# Shaping a nanobody against a sulfhydryl oxidase

Our target is a sulfhydryl oxidase from Pancrustacea, with this sequence: MPSHGIDEEEKPCRACTDFKTWAKKQNRVTSPSPSKQDIPKRTDCPLDKDELGRSSWGFLHSMASYFPEKPTHSQSSDMARFFNIFAQFYPCEPCALDFQEDIKKNPPKTSSRDELAKWLCERHNTVNVKLGKPKFDCSKVHERWRDGWLDGSCD

Our binder is a nanobody, and it starts out like this: QVQLQESGGGLVQPGGSLRLSCAASGSISYILDMGWYRQAPGKQREQVATINYAGLTDYADSVKGRFTISRDNAKNTVYLQMNSLKPEDTAVYYCNAYAILPSLGVEDSWGQGTQVTVSS

Structure prediction before any mutation:
Amino acid sequence: MPSHGIDEEEKPCRACTDFKTWAKKQNRVTSPSPSKQDIPKRTDCPLDKDELGRSSWGFLHSMASYFPEKPTHSQSSDMARFFNIFAQFYPCEPCALDFQEDIKKNPPKTSSRDELAKWLCERHNTVNVKLGKPKFDCSKVHERWRDGWLDGSCD
Amino acid sequence: QVQLQESGGGLVQPGGSLRLSCAASGSISYILDMGWYRQAPGKQREQVATINYAGLTDYADSVKGRFTISRDNAKNTVYLQMNSLKPEDTAVYYCNAYAILPSLGVEDSWGQGTQVTVSS
């Protein structure tokens, strides 16, 4: 019967840390790292924590910005259920646990597209503050994720 | 782990009113959906009304305009105001709740039912 403790210590989680930190832990657990001069850099590698987060937020915000303005009862319930399930299966366990706790205190607001997009922006800002990043102006979510900036710079 | 307690049923004359209540207790993070279903003798259980956490509602056609569902999220309680009652509304009324647990698991729970009888 395999033990979770030993396997966890021997397999650094790439999705749980930034690449530089992950690479240092990988080198301590395995043989010496290869020289960058000897191995070509690939563009199709597993995502690290930051890349996974960026992709995940991009998907979630896009989904929220295209949610119906007047959802049916079923659409509203299903969207709320989606966020609870998403939090359960997010592959960075510390990230997932933090999000689970946040959405318990702040359940998804799925009564309209604008409420959902604002709710998600507020959740994203909670994470931004924890990471020392500036807050995003939540009045701009539809420009950022659906319509493009009003000055035409996305055109 | 989620327990549902219905109350408010009884005997009423046609055209009368009743208010049903259902309180959920146990280990609950929040309740996503709550609702009322009913079963008359010899018939299948049918949806009467549901309300989700966001406050959106869905009603059976046979009760629209006569019944109103509401909820108090802080008390984990759902209500059914039943007006203009007809003999066809006679049934056992069951409370249902779809709860999000502290583990983010889910539990679909049912009450024991409360009898509503509309008779002269």

Residues are numbered sequentially along each chain, without an antibody numbering scheme. Every structure and binding effect we discuss is computed, and none is measured in a laboratory.

Let's look at the site. The target's helices present H73, S76, S77, A80, R81, N84, A87 and Q88, along with Q100, I103 and K104. Its loops add P71, T72, P107, P108, T110 and S111. The nanobody's CDR2 gathers around H73, its CDR1 reaches from S77 and R81 across to P107, and its CDR3 runs from R81 toward Q100 and K104. We build each design on the best one so far, which we call the incumbent.

## 1. L56R

Were the binder to take on L56R, the predicted result would be a large loss of binding. In CDR2, L56 rests against the target's P71, H73 and S111. With arginine there, we get no reliable model of the complex. Leucine offers a compact, nonpolar surface to the proline and histidine rings, and a long, charged side chain probably fits them poorly. We keep the starting design.

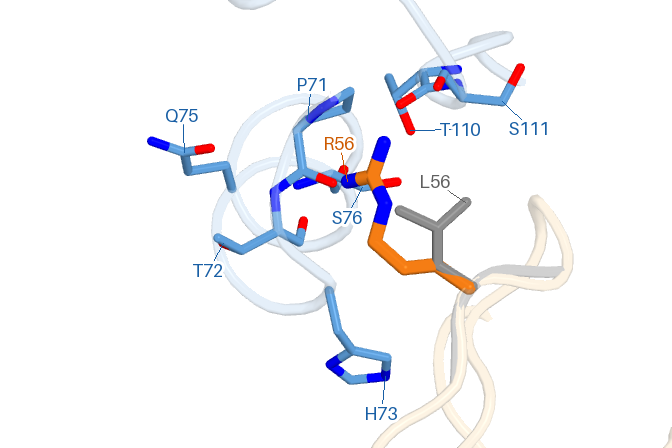
L56R is laid onto the earlier design's pose, with the old side chain in gray, the new one in orange and target residues including P71, H73 and S111 in blue. These views use one predicted model apiece and draw its polar contacts as dashes; the discussion ignores those that don't recur across predictions.

## 2. Y53V

According to the prediction, the Y53V variant binds the target far worse than the incumbent. Y53, also in CDR2, lies against the target's P107, and the valine variant finds no convincing placement. Aromatic rings often pair well with proline, so a plausible reading is that valine lacks the reach and the flat face this contact needs. Tyrosine stays.

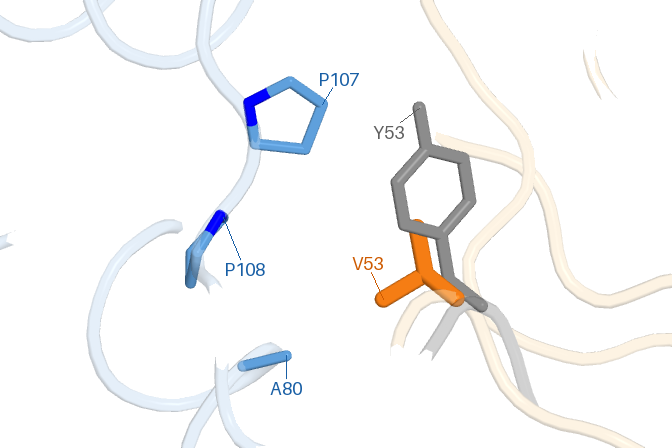
Y53V is shown with target residues A80, P107 and P108.

## 3. I51V

Relative to the incumbent, I51V makes the predicted interaction neither appreciably stronger nor weaker. This CDR2 residue only grazes the target's H73, whether it is isoleucine or valine. Removing one carbon from a side chain so little involved seems to cost nothing, but we have no gain to carry forward.

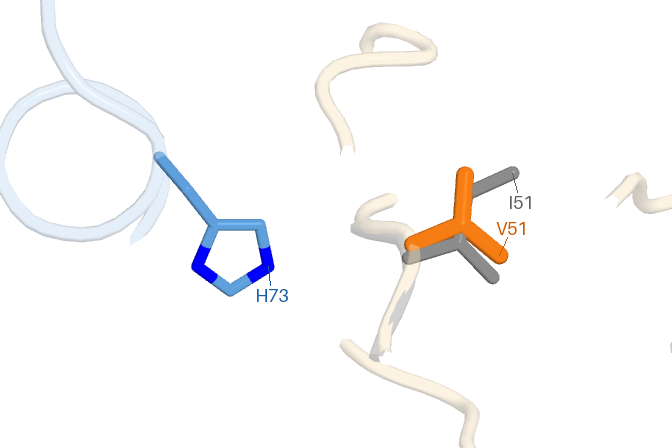
I51V is shown with the target's H73.

## 4. Y53A

Carrying Y53A, the binder is expected to attach much less firmly. The ring that meets the target's P107 shrinks to a methyl group, and no dependable complex emerges. Valine's branched shape might have explained the earlier loss, but alanine is unbranched, so the shared cause is more likely the missing tyrosine. The incumbent stands.

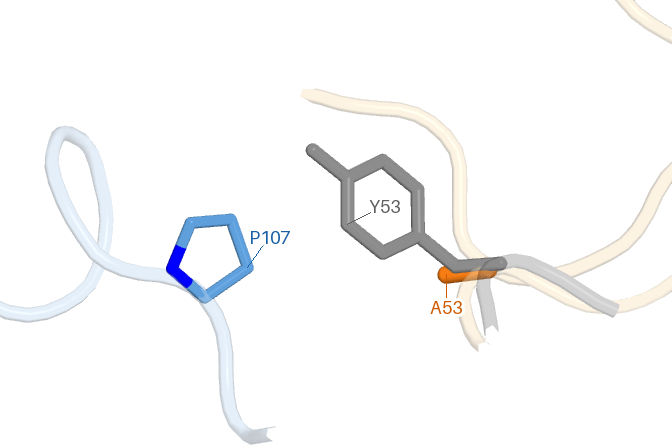
Y53A is shown with the target's P107.

## 5. D58H

With D58H, the computed affinity stays about where it was. Aspartate at this CDR2 position sits against the target's H73, and histidine does the same. That contact apparently does not depend on a negative charge. We continue with D58.

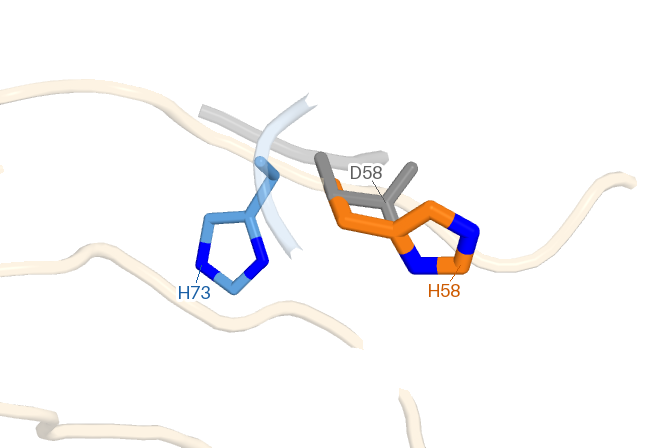
D58H is shown with the target's H73.

## 6. L32I

Were the binder to take on L32I, the result would be an improvement in predicted binding. In CDR1, L32 contacts the target's R81, while I32 contacts S77 and A80 as well. Nearby, the binder's Y30 now packs against the target's N84, and the binder's D33 gains a hydrogen bond to the target's H73.

Notice that the side chain is the same size as before. Isoleucine branches closer to the backbone, which may let it sit more snugly on this helix and help its neighbors settle. This design becomes the incumbent.

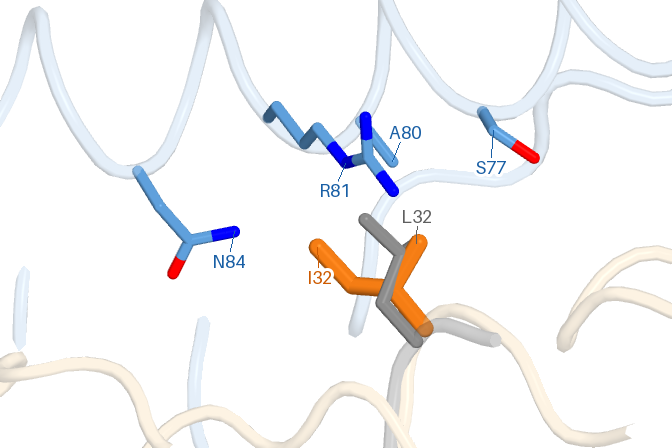
L32I is shown with target residues S77, A80, R81 and N84.

## 7. I32L and D58R

According to the prediction, the variant with I32L and D58R binds far worse than the incumbent. Beforehand, I32 touches the target's S77, A80 and R81, and D58 touches its H73. Afterward, there is no trustworthy structure to inspect.

We can still reason about it, because restoring L32 makes this the starting design plus D58R. The starting design does form a modelled complex, so suspicion falls on arginine. Since histidine is tolerated here, arginine's length or full positive charge may be the trouble. We keep neither substitution.

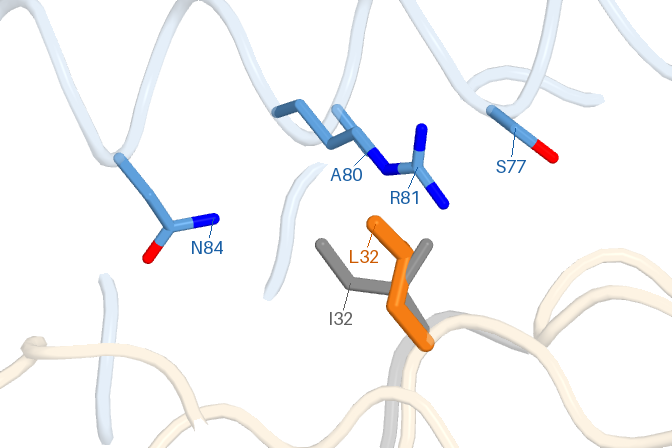
I32L is shown with target residues S77, A80, R81 and N84.

## 8. D33Q

Relative to the incumbent, D33Q makes the modelled interaction much weaker. D33, in CDR1, hydrogen bonds to the target's H73 and S77 and forms a salt bridge with its R81. The glutamine variant cannot be placed with confidence. Glutamine can form hydrogen bonds, but it is neutral and longer, so it presumably gives up the charge pairing and misaligns the other bonds. We retain aspartate.

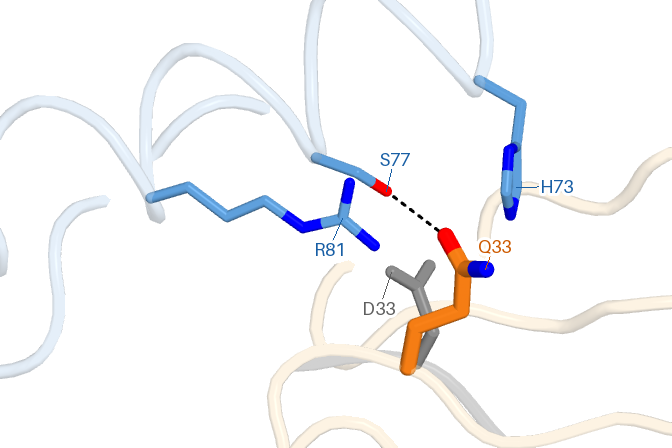
D33Q is shown with target residues H73, S77 and R81.

## 9. N52S and L104Q

Carrying N52S and L104Q, the binder is predicted to attach less firmly. In CDR2, N52 leans on the target's H73 and hydrogen bonds to S76 and S77, whereas the shorter serine keeps only the bond to S76. In CDR3, L104 touches the target's Q88, Q100 and K104 and makes a backbone hydrogen bond to Q88. Glutamine keeps only the contact with Q100.

The binder's L56 picks up a contact with the target's S76, which evidently does not compensate. Both substituted positions lose contacts, so we cannot divide the blame, and we discard the pair.

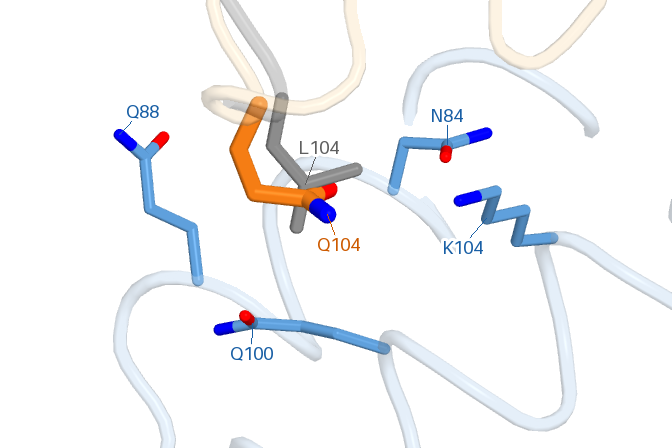
L104Q is shown with target residues N84, Q88, Q100 and K104.

## 10. L104F

With L104F, the predicted affinity rises sharply. Phenylalanine preserves leucine's contacts with the target's Q88, Q100 and K104, including the backbone hydrogen bond to Q88, and it also reaches N84, A87 and I103. Meanwhile, the binder's Y30 trades its packing against the target's N84 for packing against K104.

Why might a ring suit such polar surroundings? Alanine and isoleucine offer nonpolar surface, and so do the carbon stems of glutamine and lysine. Phenylalanine seems to fill the space among them more completely than leucine. Our new incumbent carries L32I and L104F.

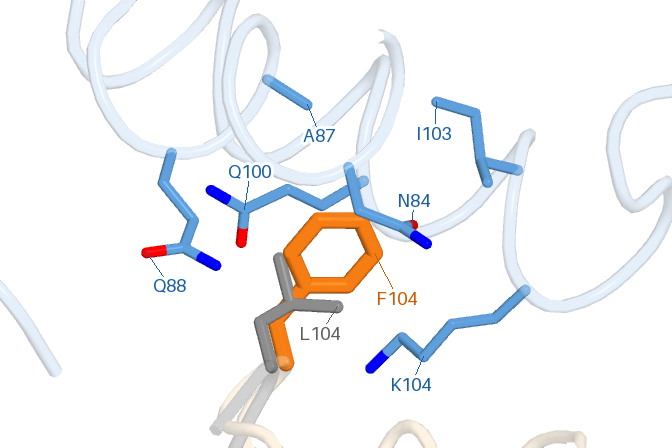
L104F is shown with target residues N84, A87, Q88, Q100, I103 and K104.

## 11. Y30K and N52I

Were the binder to take on Y30K and N52I, we would expect a severe loss of binding. In the incumbent, Y30 of CDR1 spreads over the target's I103, K104, P107 and P108, while N52 touches the target's H73 and bonds to S76 and S77. The variant yields no credible bound arrangement.

Lysine replaces a ring with a positive charge near a target lysine, and isoleucine has no side-chain hydrogen bonds to offer the serines. Either could be responsible, and neither goes forward.

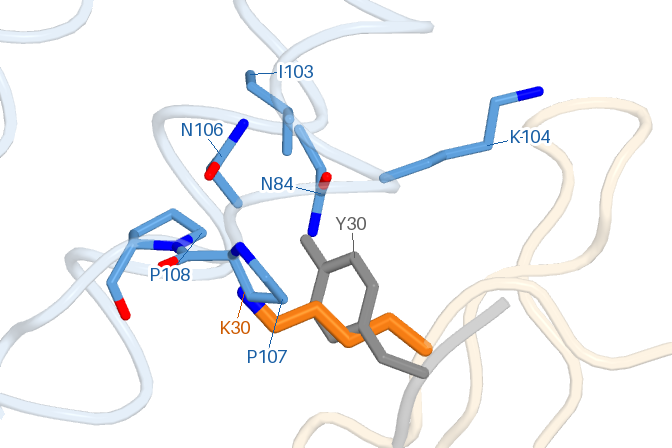
Y30K is laid onto the earlier design's pose, with target residues including I103, K104, P107 and P108.

## 12. S29T

According to the prediction, the S29T variant binds worse than the incumbent. Serine and threonine at this CDR1 position both touch the target's K104, but the binder's neighboring Y30 loses its own contact with that lysine. The added methyl group may nudge the loop, although the contacts of position 29 alone do not explain the decline. Serine stays.

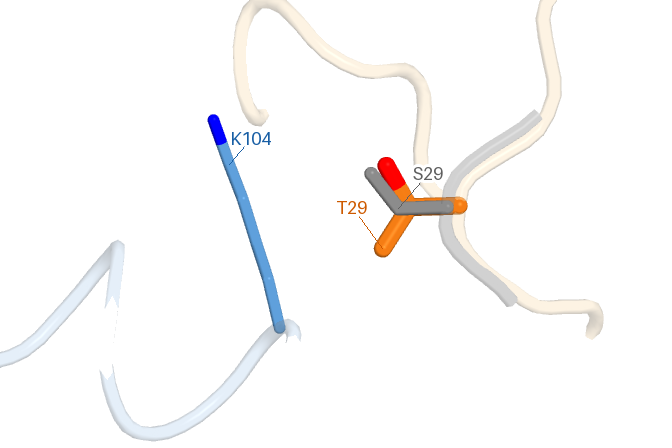
S29T is shown with the target's K104.

## 13. L56R and F104A

Relative to the incumbent, L56R and F104A together make the computed interaction far weaker. We remove the leucine that meets the target's P71, H73 and S111, along with the ring lodged among its N84, A87, Q88, Q100, I103 and K104. No reliable complex results. L56R is already damaging alone in design 1, so the cost of F104A, though plausible, cannot be read separately. The incumbent is unchanged.

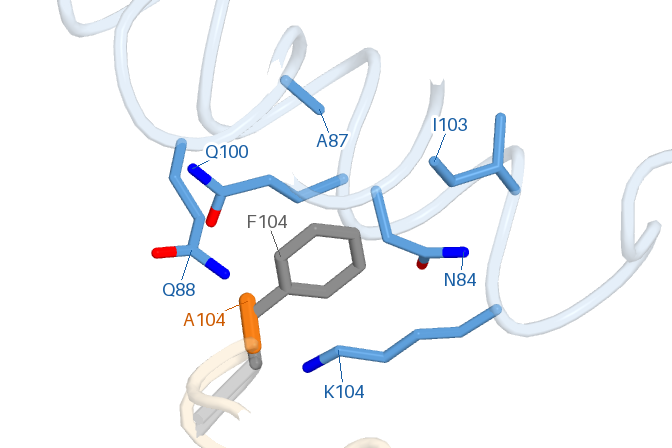
F104A is shown with target residues N84, A87, Q88, Q100, I103 and K104.

## 14. I100N

Carrying I100N, the binder is predicted to hold the target much less firmly. I100, in CDR3, presses against the target's N84. You might imagine two asparagines forming a hydrogen bond, yet the variant has no well-defined binding position. Isoleucine may supply useful nonpolar packing or help shape CDR3, but its contact alone hardly explains so large a loss. We keep I100.

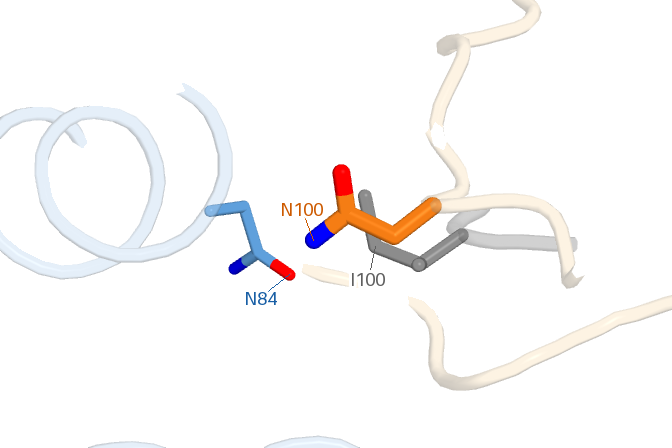
I100N is shown with the target's N84.

## 15. D33Q

With D33Q, now in a binder that carries F104, the predicted affinity falls steeply. Aspartate still bonds to the target's H73 and S77 and pairs with its R81, and glutamine again leaves us without a dependable structure. Better packing in CDR3 apparently cannot replace this polar network, so D33 remains.

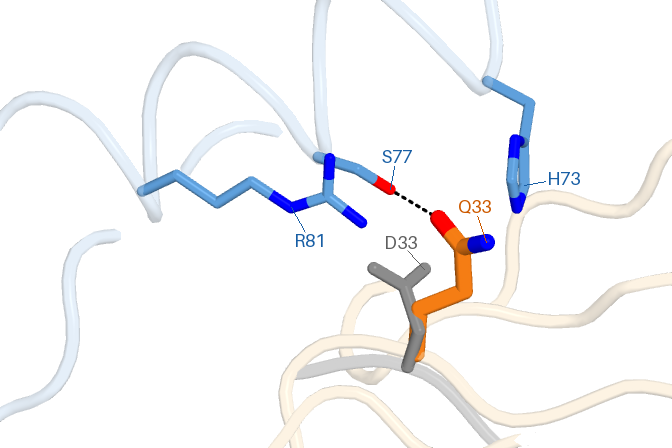
D33Q appears with the target's H73, S77 and R81.

## 16. T50L and I51L

Were the binder to take on T50L and I51L, the predicted result would be an improvement in binding. In CDR2, T50 hydrogen bonds to the target's H73, and leucine replaces that bond with packing. Position 51 only brushes H73, before and after.

Further along, the binder's Y53 gains contacts with the target's A80 and P108, plus a hydrogen bond to the P108 backbone. The binder's Y30 lets go of the target's K104, and its L56 leaves the target's S111. The pair may reseat CDR2 favorably, but we cannot credit either substitution alone. We keep both.

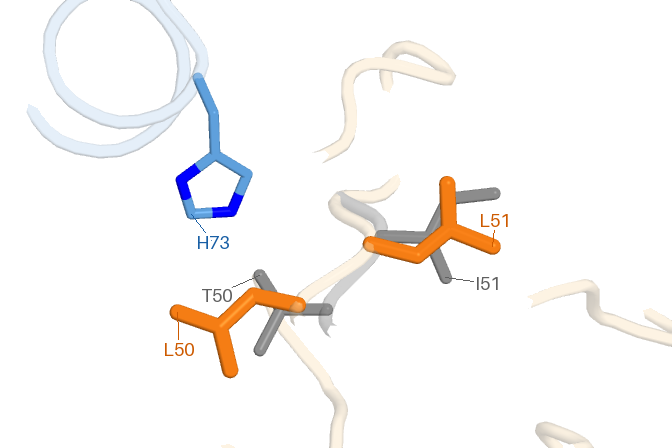
T50L and I51L are shown with the target's H73.

## The final design and what the target wants

Design 16 is our best overall. It carries L32I, T50L, I51L and L104F, its interface is modelled with confidence, and it is predicted to bind far better than the start.

Here is its sequence: QVQLQESGGGLVQPGGSLRLSCAASGSISYIIDMGWYRQAPGKQREQVALLNYAGLTDYADSVKGRFTISRDNAKNTVYLQMNSLKPEDTAVYYCNAYAILPSFGVEDSWGQGTQVTVSS

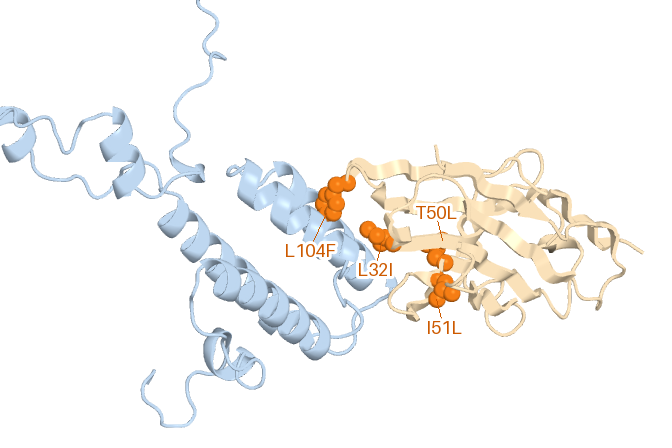
The whole final complex shows the target in pale blue, the binder in pale orange and the side chains that differ from the start as orange spheres.

So what should you take away? The predictions favor a short acidic side chain at binder position 33, facing the target's H73, S77 and R81, with the binder's N52 bonding to the serines nearby. Around that polar center they favor close packing: isoleucine at 32 and 100, leucine at 56, and leucines at 50 and 51 as a pair. They also favor aromatic rings, with phenylalanine at 104 among the target's helical residues and tyrosine at 53 against its prolines. The binder's Y30 fits that theme, although neither it nor N52 is tested alone.

The predictions disfavor arginine near the target's H73, small replacements for the binder's Y53, glutamine at 33, asparagine at 100 and even threonine at 29. What they reward is keeping the polar center intact while fitting nonpolar shapes more closely around it.